# Mutating a minibinder against a bacterial HAD family hydrolase

The starting design was an 81-residue helical minibinder, and its target was a bacterial hydrolase of the HAD family. All structures here, like every gain, loss or tie in binding, were computed rather than measured.

Target sequence: MLRAIFFDAAGTLFDAREPVGHTYARIARKHGLDATDEAVTEGFRRAFASSGGLAFGPGREAAELRRLERGWWREVVKQSFIGLGEFDDFDAFFDELFAYFAEPAHWEPIPEAPHVLSRLRHSGLKLGVISNFDYRLYRILEGLGLDSYFDTITISSEAGFAKPAGEVFALAMERLGVEGSEAAHVGDSEHMDFAGARKAGMAAVLIQPATGPLQVDGREGRIPSLASIIDVVQVLRSA

Starting binder sequence: MKKRIMNSKEFIQELKDYFKYQNWQLIKGLKEIYKNIEDLEEREEAIEQFLKDMKKKFSKEDTSIIDDYEESLKELKKRRQ

A model of the two together, with the target as the first chain:
Amino acid sequence: MLRAIFFDAAGTLFDAREPVGHTYARIARKHGLDATDEAVTEGFRRAFASSGGLAFGPGREAAELRRLERGWWREVVKQSFIGLGEFDDFDAFFDELFAYFAEPAHWEPIPEAPHVLSRLRHSGLKLGVISNFDYRLYRILEGLGLDSYFDTITISSEAGFAKPAGEVFALAMERLGVEGSEAAHVGDSEHMDFAGARKAGMAAVLIQPATGPLQVDGREGRIPSLASIIDVVQVLRSA
Amino acid sequence: MKKRIMNSKEFIQELKDYFKYQNWQLIKGLKEIYKNIEDLEEREEAIEQFLKDMKKKFSKEDTSIIDDYEESLKELKKRRQ
Repeated sequence: MLRAIFFDAAGTLFDAREPVGHTYARIARKHGLDATDEAVTEGFRRAFASSGGLAFGPGREAAELRRLERGWWREVVKQSFIGLGEFDDFDAFFDELFAYFAEPAHWEPIPEAPHVLSRLRHSGLKLGVISNFDYRLYRILEGLGLDSYFDTITISSEAGFAKPAGEVFALAMERLGVEGSEAAHVGDSEHMDFAGARKAGMAAVLIQPATGPLQVDGREGRIPSLASIIDVVQVLRSA
Repeated sequence: MKKRIMNSKEFIQELKDYFKYQNWQLIKGLKEIYKNIEDLEEREEAIEQFLKDMKKKFSKEDTSIIDDYEESLKELKKRRQ
């Protein structure tokens, strides 16, 4: 019987208030590099795709982990601007950019998220987060008023493994005392969330904007929006 | 050298300055205790037991921040007498 649902964070529970490439480009101009939103977006997409997962193995001390998290992003950001010009002071730019995305004010919840999460909790489900993210996620979720819905928050950097690695899903389930047969994971990435969750023995639900109704086949679901998870849960509990 | 005595609000703020899973769990549990228990003596007992449980849960990690807060609670209790 389904006892827990885990959610990805960015792209599933909340989004940046403006396109990331626009923010990067705007702040870069303050620091001497003038590039179009499109060029910076492409640079970021390429840099992020070629990076390793946001994880550094288990057992890191908190201070070391914080330095590793920041260093990982520094490299991604640096790579995003290769071929687009020179900064007056790259580290001053990076400091501003990193702090910008730490602020809850620059993110917004998916509109249906509070109501959906409330409904799921009142139905007796345990809720968790599994995210390829760094320590800033805690502040973002708290500032958006979303953290109180969750019984656990598992981030890849602390776990030491990033989705789709089975270890991050296993840690999250261990923290709630559930087995894969009792859990579902909801996210918007086919590879990181959907495939990863299924390999970990969980039901998997992909949020995939579409014109059709929800689709459920065994322990796999595809839904057009977060709001449709209510109906998927009813199907999973009935099976 | 003497550590600063912290009440629960100050402790929660210190935990937020360095977010991690242990600190988030501490904040969550303390907020629930304050929400659900109004009696001072009952609340203090619940906090003491909660902190003991958290030190056991995180026994393989650095829990010195919990020890510091336990010392603060003892001192604050003493000052009320």

The binder met the target with its first two helices and the loop between them. K16 on helix 1 formed a salt bridge with target E142. In the loop, Y18 lay against target A62 and hydrogen-bonded to the backbone of A63, while F19 rested on target Y138 and R139.

On helix 2, Y21 made backbone hydrogen bonds with target Y138 and E158, hydrogen-bonded to T152 and leaned on T152 and R175. Binder W24 sat against target Y138, D151, T152 and I153, and binder K28 hydrogen-bonded to the backbone of target F150.

Each variant carried one mutation in the best binder so far, the incumbent, and was compared with it.

## K20->S

This variant was a far better predicted binder. The loop lysine had only grazed target A62, Y138 and E158, and serine stayed in light contact with Y138 and E158. Nearby, binder W24 gained a hydrogen bond to target D147. A small residue may have let the loop and helix 2 settle more comfortably. The variant became the incumbent.

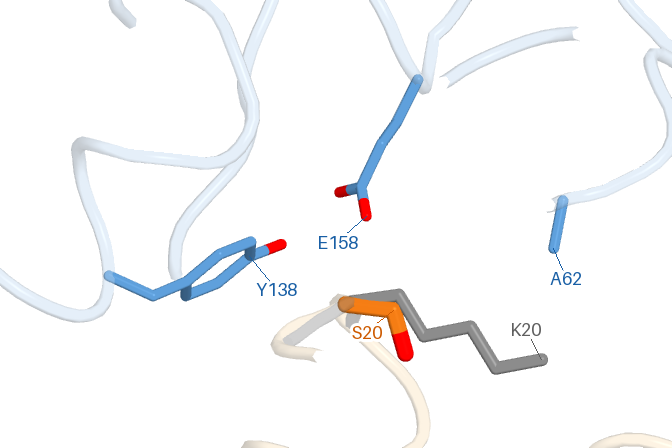
K20->S, with the old side chain in gray, the new one in orange, and target A62, Y138 and E158 in blue. These views use one predicted model apiece and draw its polar contacts as dashes; the text goes by what most predictions agree on, which may be fewer bonds.

## Y18->S

Predicted binding was reduced. In the incumbent, tyrosine lay against target A62 and R66, whereas serine only brushed R66. Losing that packing may explain the cost, and Y18 was retained.

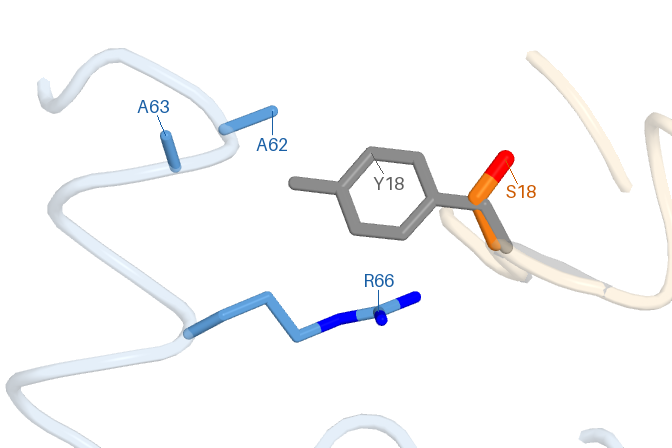
Y18->S beside target A62, A63 and R66.

## S20->L

Leucine was predicted to be harmful. It added packing against target A62 and E158, but binder W24 lost its hydrogen bond to target D147. Like lysine, it may have been too bulky for the neighbouring helix to sit well. Extra local contact need not improve the whole interface, and S20 stayed.

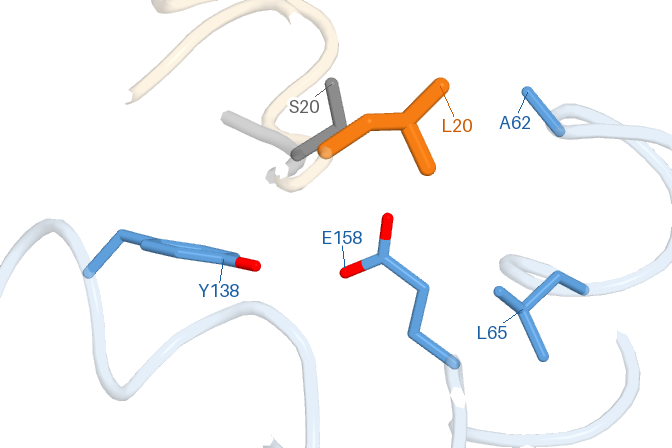
S20->L with target A62, L65, Y138 and E158.

## K16->H

Predicted binding was essentially unchanged. Histidine replaced the salt bridge to target E142 with a hydrogen bond and packing against the same glutamate. One polar interaction apparently stood in for another, and the incumbent kept its lysine.

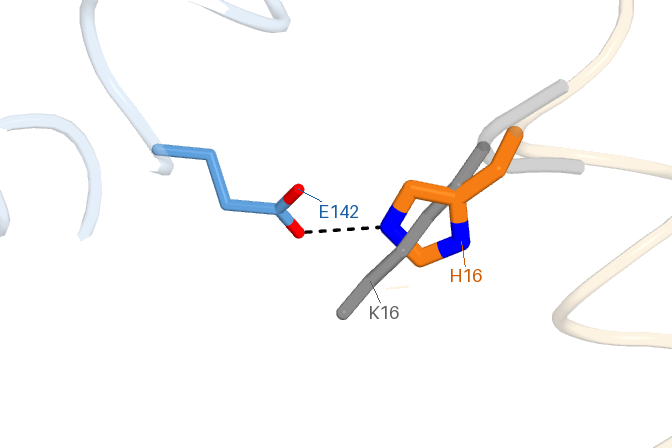
K16->H next to target E142.

## E41->K

This charge reversal was predicted to be harmless. Position 41 lay on binder helix 3, where neither glutamate nor lysine made lasting contact with the target. The mutation was not carried forward.

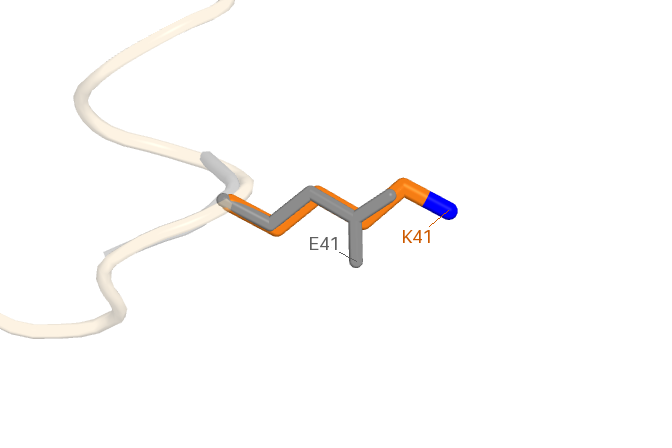
E41->K, with no target residue near enough to draw.

## W24->V

The valine variant was predicted to bind more weakly. Tryptophan had spanned target Y138, D151, T152 and I153 and hydrogen-bonded to D147, while valine reached only Y138. Binder Y21 also lost its hydrogen bond to target T152. A small hydrophobic group probably could not replace the broad indole ring, so W24 remained.

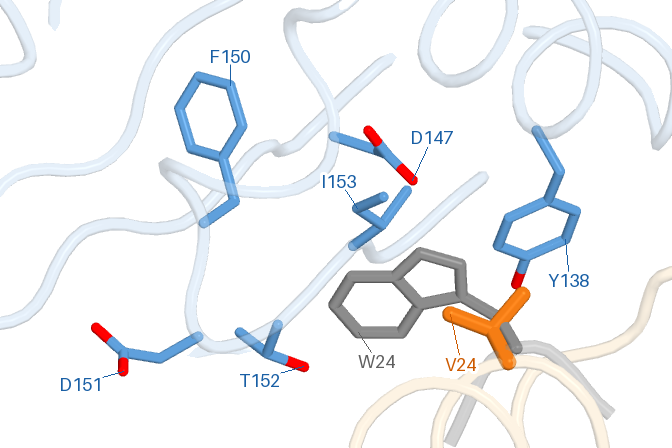
W24->V among target Y138, D147, F150, D151, T152 and I153.

## Y21->T

By the model, this variant was far less likely to bind. Tyrosine had tied helix 2 to target Y138, E158, T152 and R175. With threonine, the binder could not be placed reliably, so there were no new contacts to interpret. The incumbent stood.

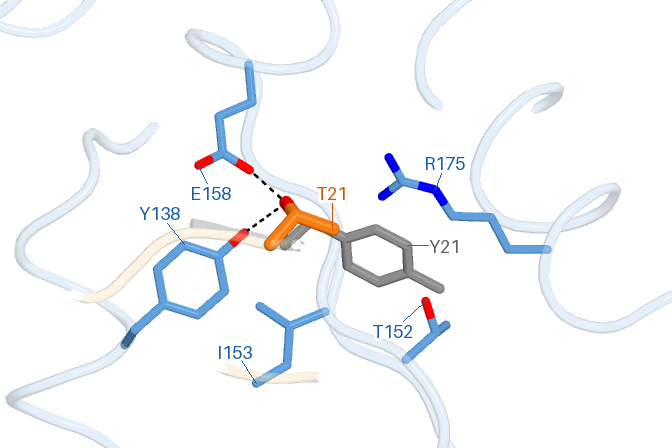
Y21->T with target Y138, T152, I153, E158 and R175.

## Y21->L

Leucine made a much poorer predicted binder. It preserved the backbone hydrogen bonds to target Y138 and E158, but lost the hydrogen bond to T152 and the packing on R175. New contact between binder F19 and target E142 did not compensate. This suggested that the aromatic side chain mattered beyond what the backbone supplied, and Y21 was kept.

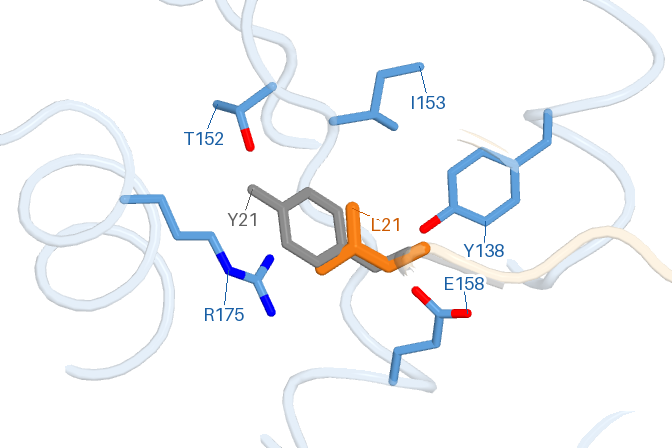
Y21->L near target Y138, T152, I153, E158 and R175.

## F19->P

Predicted binding was improved. Phenylalanine had rested on target Y138 and R139, whereas proline lay against Y135 and Y138 and made a backbone hydrogen bond to R66. Proline restricts the backbone and often stacks well on aromatic rings, so it may have held the loop in a suitable shape.

Binder Y21 lost its hydrogen bond to target T152, which suggested that this bond was dispensable. The variant, carrying both P19 and S20, became the incumbent.

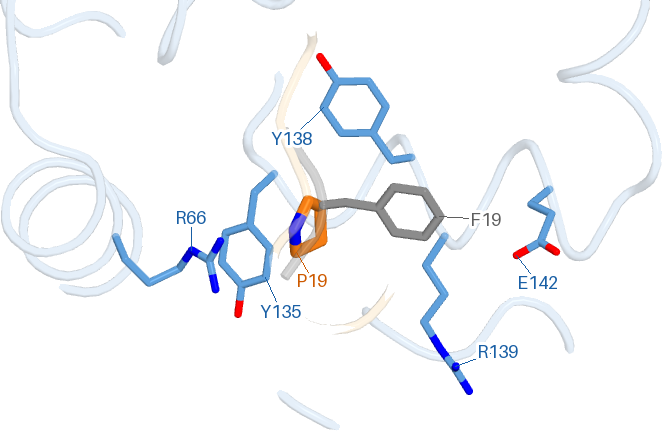
F19->P with target R66, Y135, Y138, R139 and E142.

## L76->M

Methionine left predicted binding about the same. Neither side chain at this site on binder helix 4 engaged the target consistently, and the incumbent retained leucine.

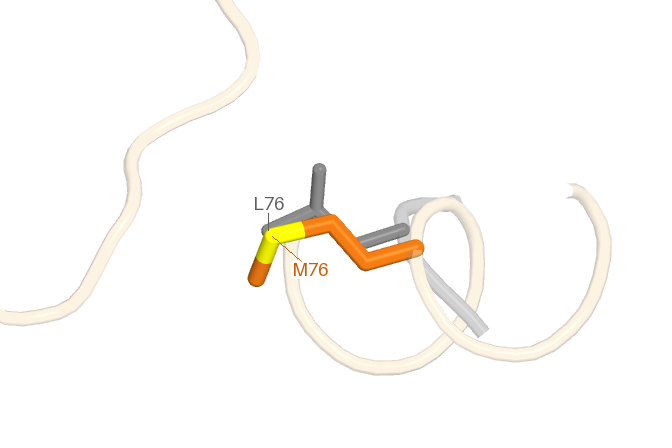
L76->M, with no target residue within drawing distance.

## W24->S

This mutation was predicted to be very harmful. Tryptophan had covered target Y138 and the stretch from F150 to I153 while hydrogen-bonding to D147. Serine touched only Y138, and binder P19 lost its packing on target Y135.

Binder K28 gained contact with target D151 but also came close to target R121, another positive charge. Removing the large ring seemed to disturb the interface well beyond its own site. W24 stayed.

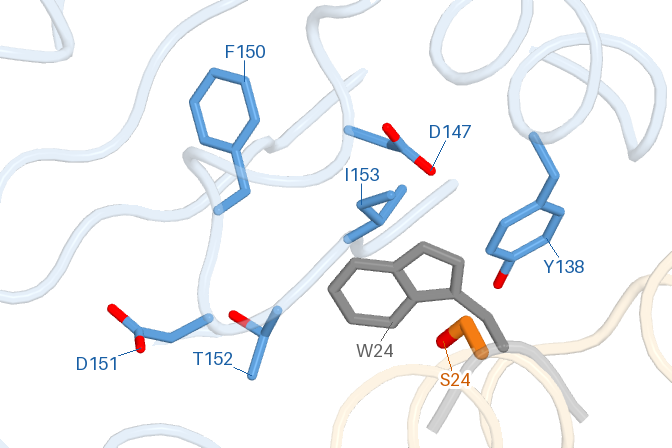
W24->S facing target Y138, D147, F150, D151, T152 and I153.

## Y21->W

Tryptophan gave a poorer predicted binder. Like tyrosine, it made backbone hydrogen bonds to target Y138 and E158 and leaned on T152 and R175. The losses lay elsewhere: binder W24 no longer hydrogen-bonded to target D147, nor binder Q25 to the backbone of target D151. The larger ring may have nudged helix 2 out of position, and it was not adopted.

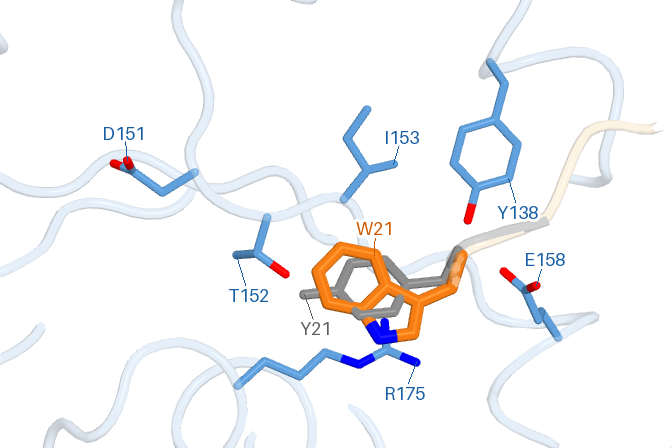
Y21->W with target Y138, D151, T152, I153, E158 and R175.

## Y21->I

Predicted binding was sharply reduced. No dependable arrangement of the complex emerged, so the fate of tyrosine's contacts with target Y138, E158, T152 and R175 could not be read. Isoleucine, like threonine, branches close to the backbone and lacks a ring, a shape that may suit this site poorly. Tyrosine remained.

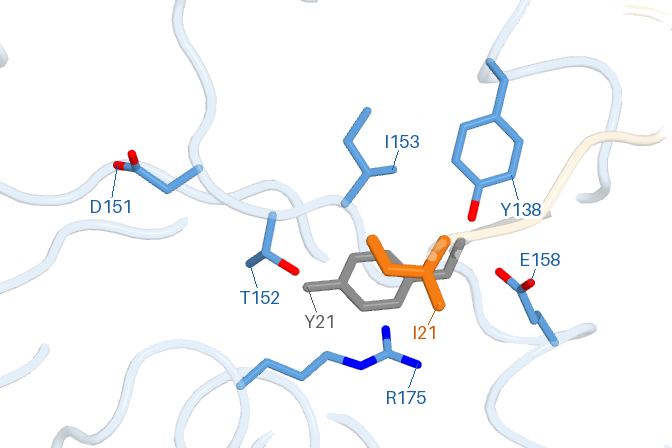
Y21->I beside target Y138, D151, T152, I153, E158 and R175.

## P19->V

With valine, the design was predicted to bind much more weakly. The backbone hydrogen bond to target R66 and the contact with Y138 survived, but packing on Y135 was lost. That difference hardly accounted for so large a drop, and losing proline's backbone restraint may have contributed. P19 was retained.

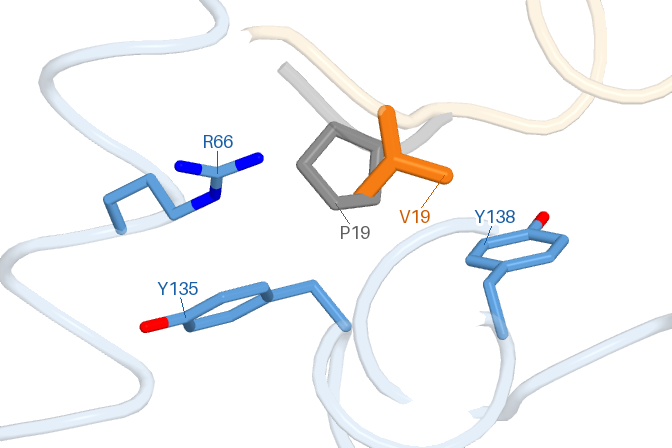
P19->V with target R66, Y135 and Y138.

## K16->Y

The model made this variant less likely to bind. Lysine had both lain against target E142 and formed a salt bridge with it, and tyrosine kept only the packing. Together with the tolerated histidine, this suggested that a polar bond to E142 was the useful feature. K16 stayed.

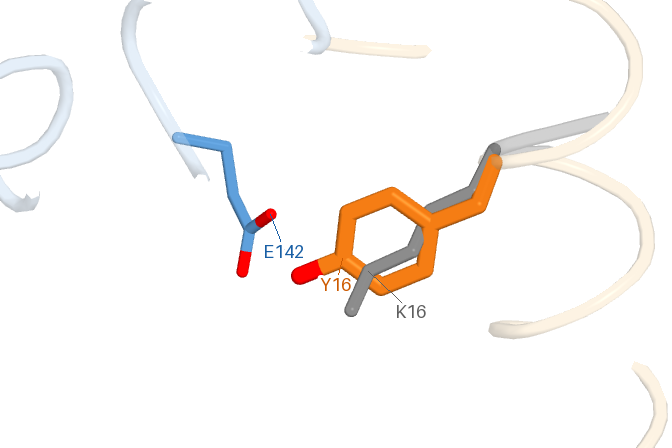
K16->Y alongside target E142.

## W24->H

Histidine reduced predicted binding. It still touched target Y138 and I153, but gave up F150, D151, T152 and the hydrogen bond to D147. Binder K28 gained packing on target D151, while binder Y21 lost it on target T152. The smaller aromatic ring probably covered too little of this surface, and tryptophan was kept.

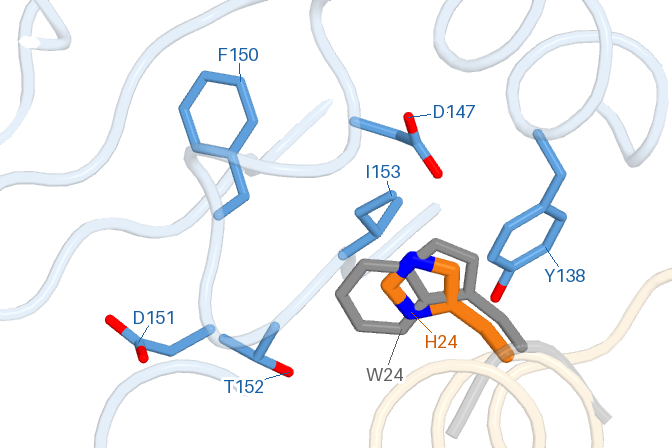
W24->H among target Y138, D147, F150, D151, T152 and I153.

## Y18->N

Asparagine was predicted to be harmless. In this incumbent, tyrosine only brushed target R66, and asparagine made no persistent contact. The earlier serine mutation had been made when Y18 still lay against target A62 and R66, so there was perhaps less to lose now, although the replacements also differed. The incumbent was unchanged.

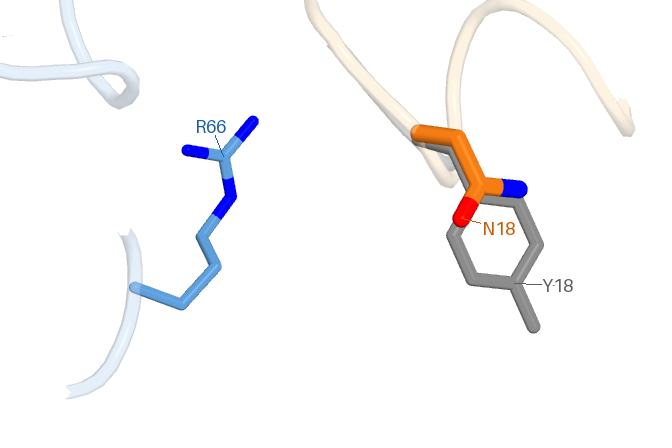
Y18->N near target R66.

## The final design: F19->P + K20->S

The best design overall carried F19->P + K20->S and was a far better predicted binder than the start, with a confidently modelled interface.

Final binder sequence: MKKRIMNSKEFIQELKDYPSYQNWQLIKGLKEIYKNIEDLEEREEAIEQFLKDMKKKFSKEDTSIIDDYEESLKELKKRRQ

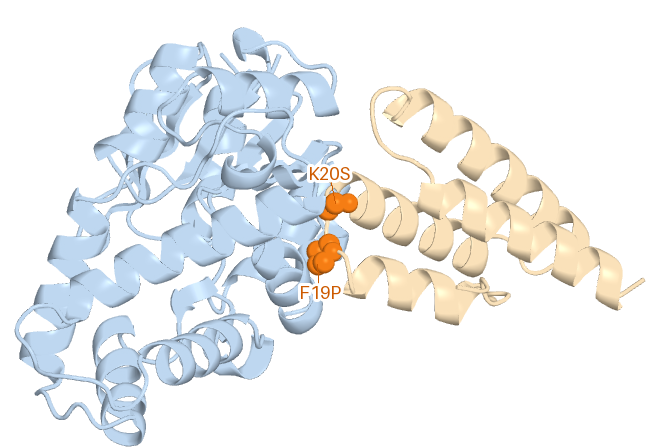
The whole final complex, with the target in pale blue, the binder in pale orange, and the side chains from F19->P + K20->S as orange spheres.

## What this target wants from a binder

The predictions favored two aromatic anchors on binder helix 2. Position 21 did best as tyrosine, resting on target T152 and R175 with backbone hydrogen bonds to Y138 and E158. Threonine, leucine and isoleucine were very costly there, and tryptophan less so. Position 24 did best as tryptophan, covering target Y138 and F150 to I153 and hydrogen-bonding to D147. Every smaller replacement tried reduced predicted binding.

In the binder's loop, the predictions favored proline at 19, against target Y135 and Y138, and a small serine at 20. Position 16 appeared to need a polar bond to target E142, which lysine or histidine supplied. Binder Q25 and K28 hydrogen-bonded to the target backbone at D151 and F150, and binder K31 formed a salt bridge with target E142, but their importance was not tested.

By the model, the changes to avoid were losing the ring at 21, shrinking 24, replacing proline at 19, adding bulk at 20 and giving up the polar bond at 16. Position 18 seemed to depend on its surroundings, and the mutations at 41 and 76, away from the interface, made little predicted difference.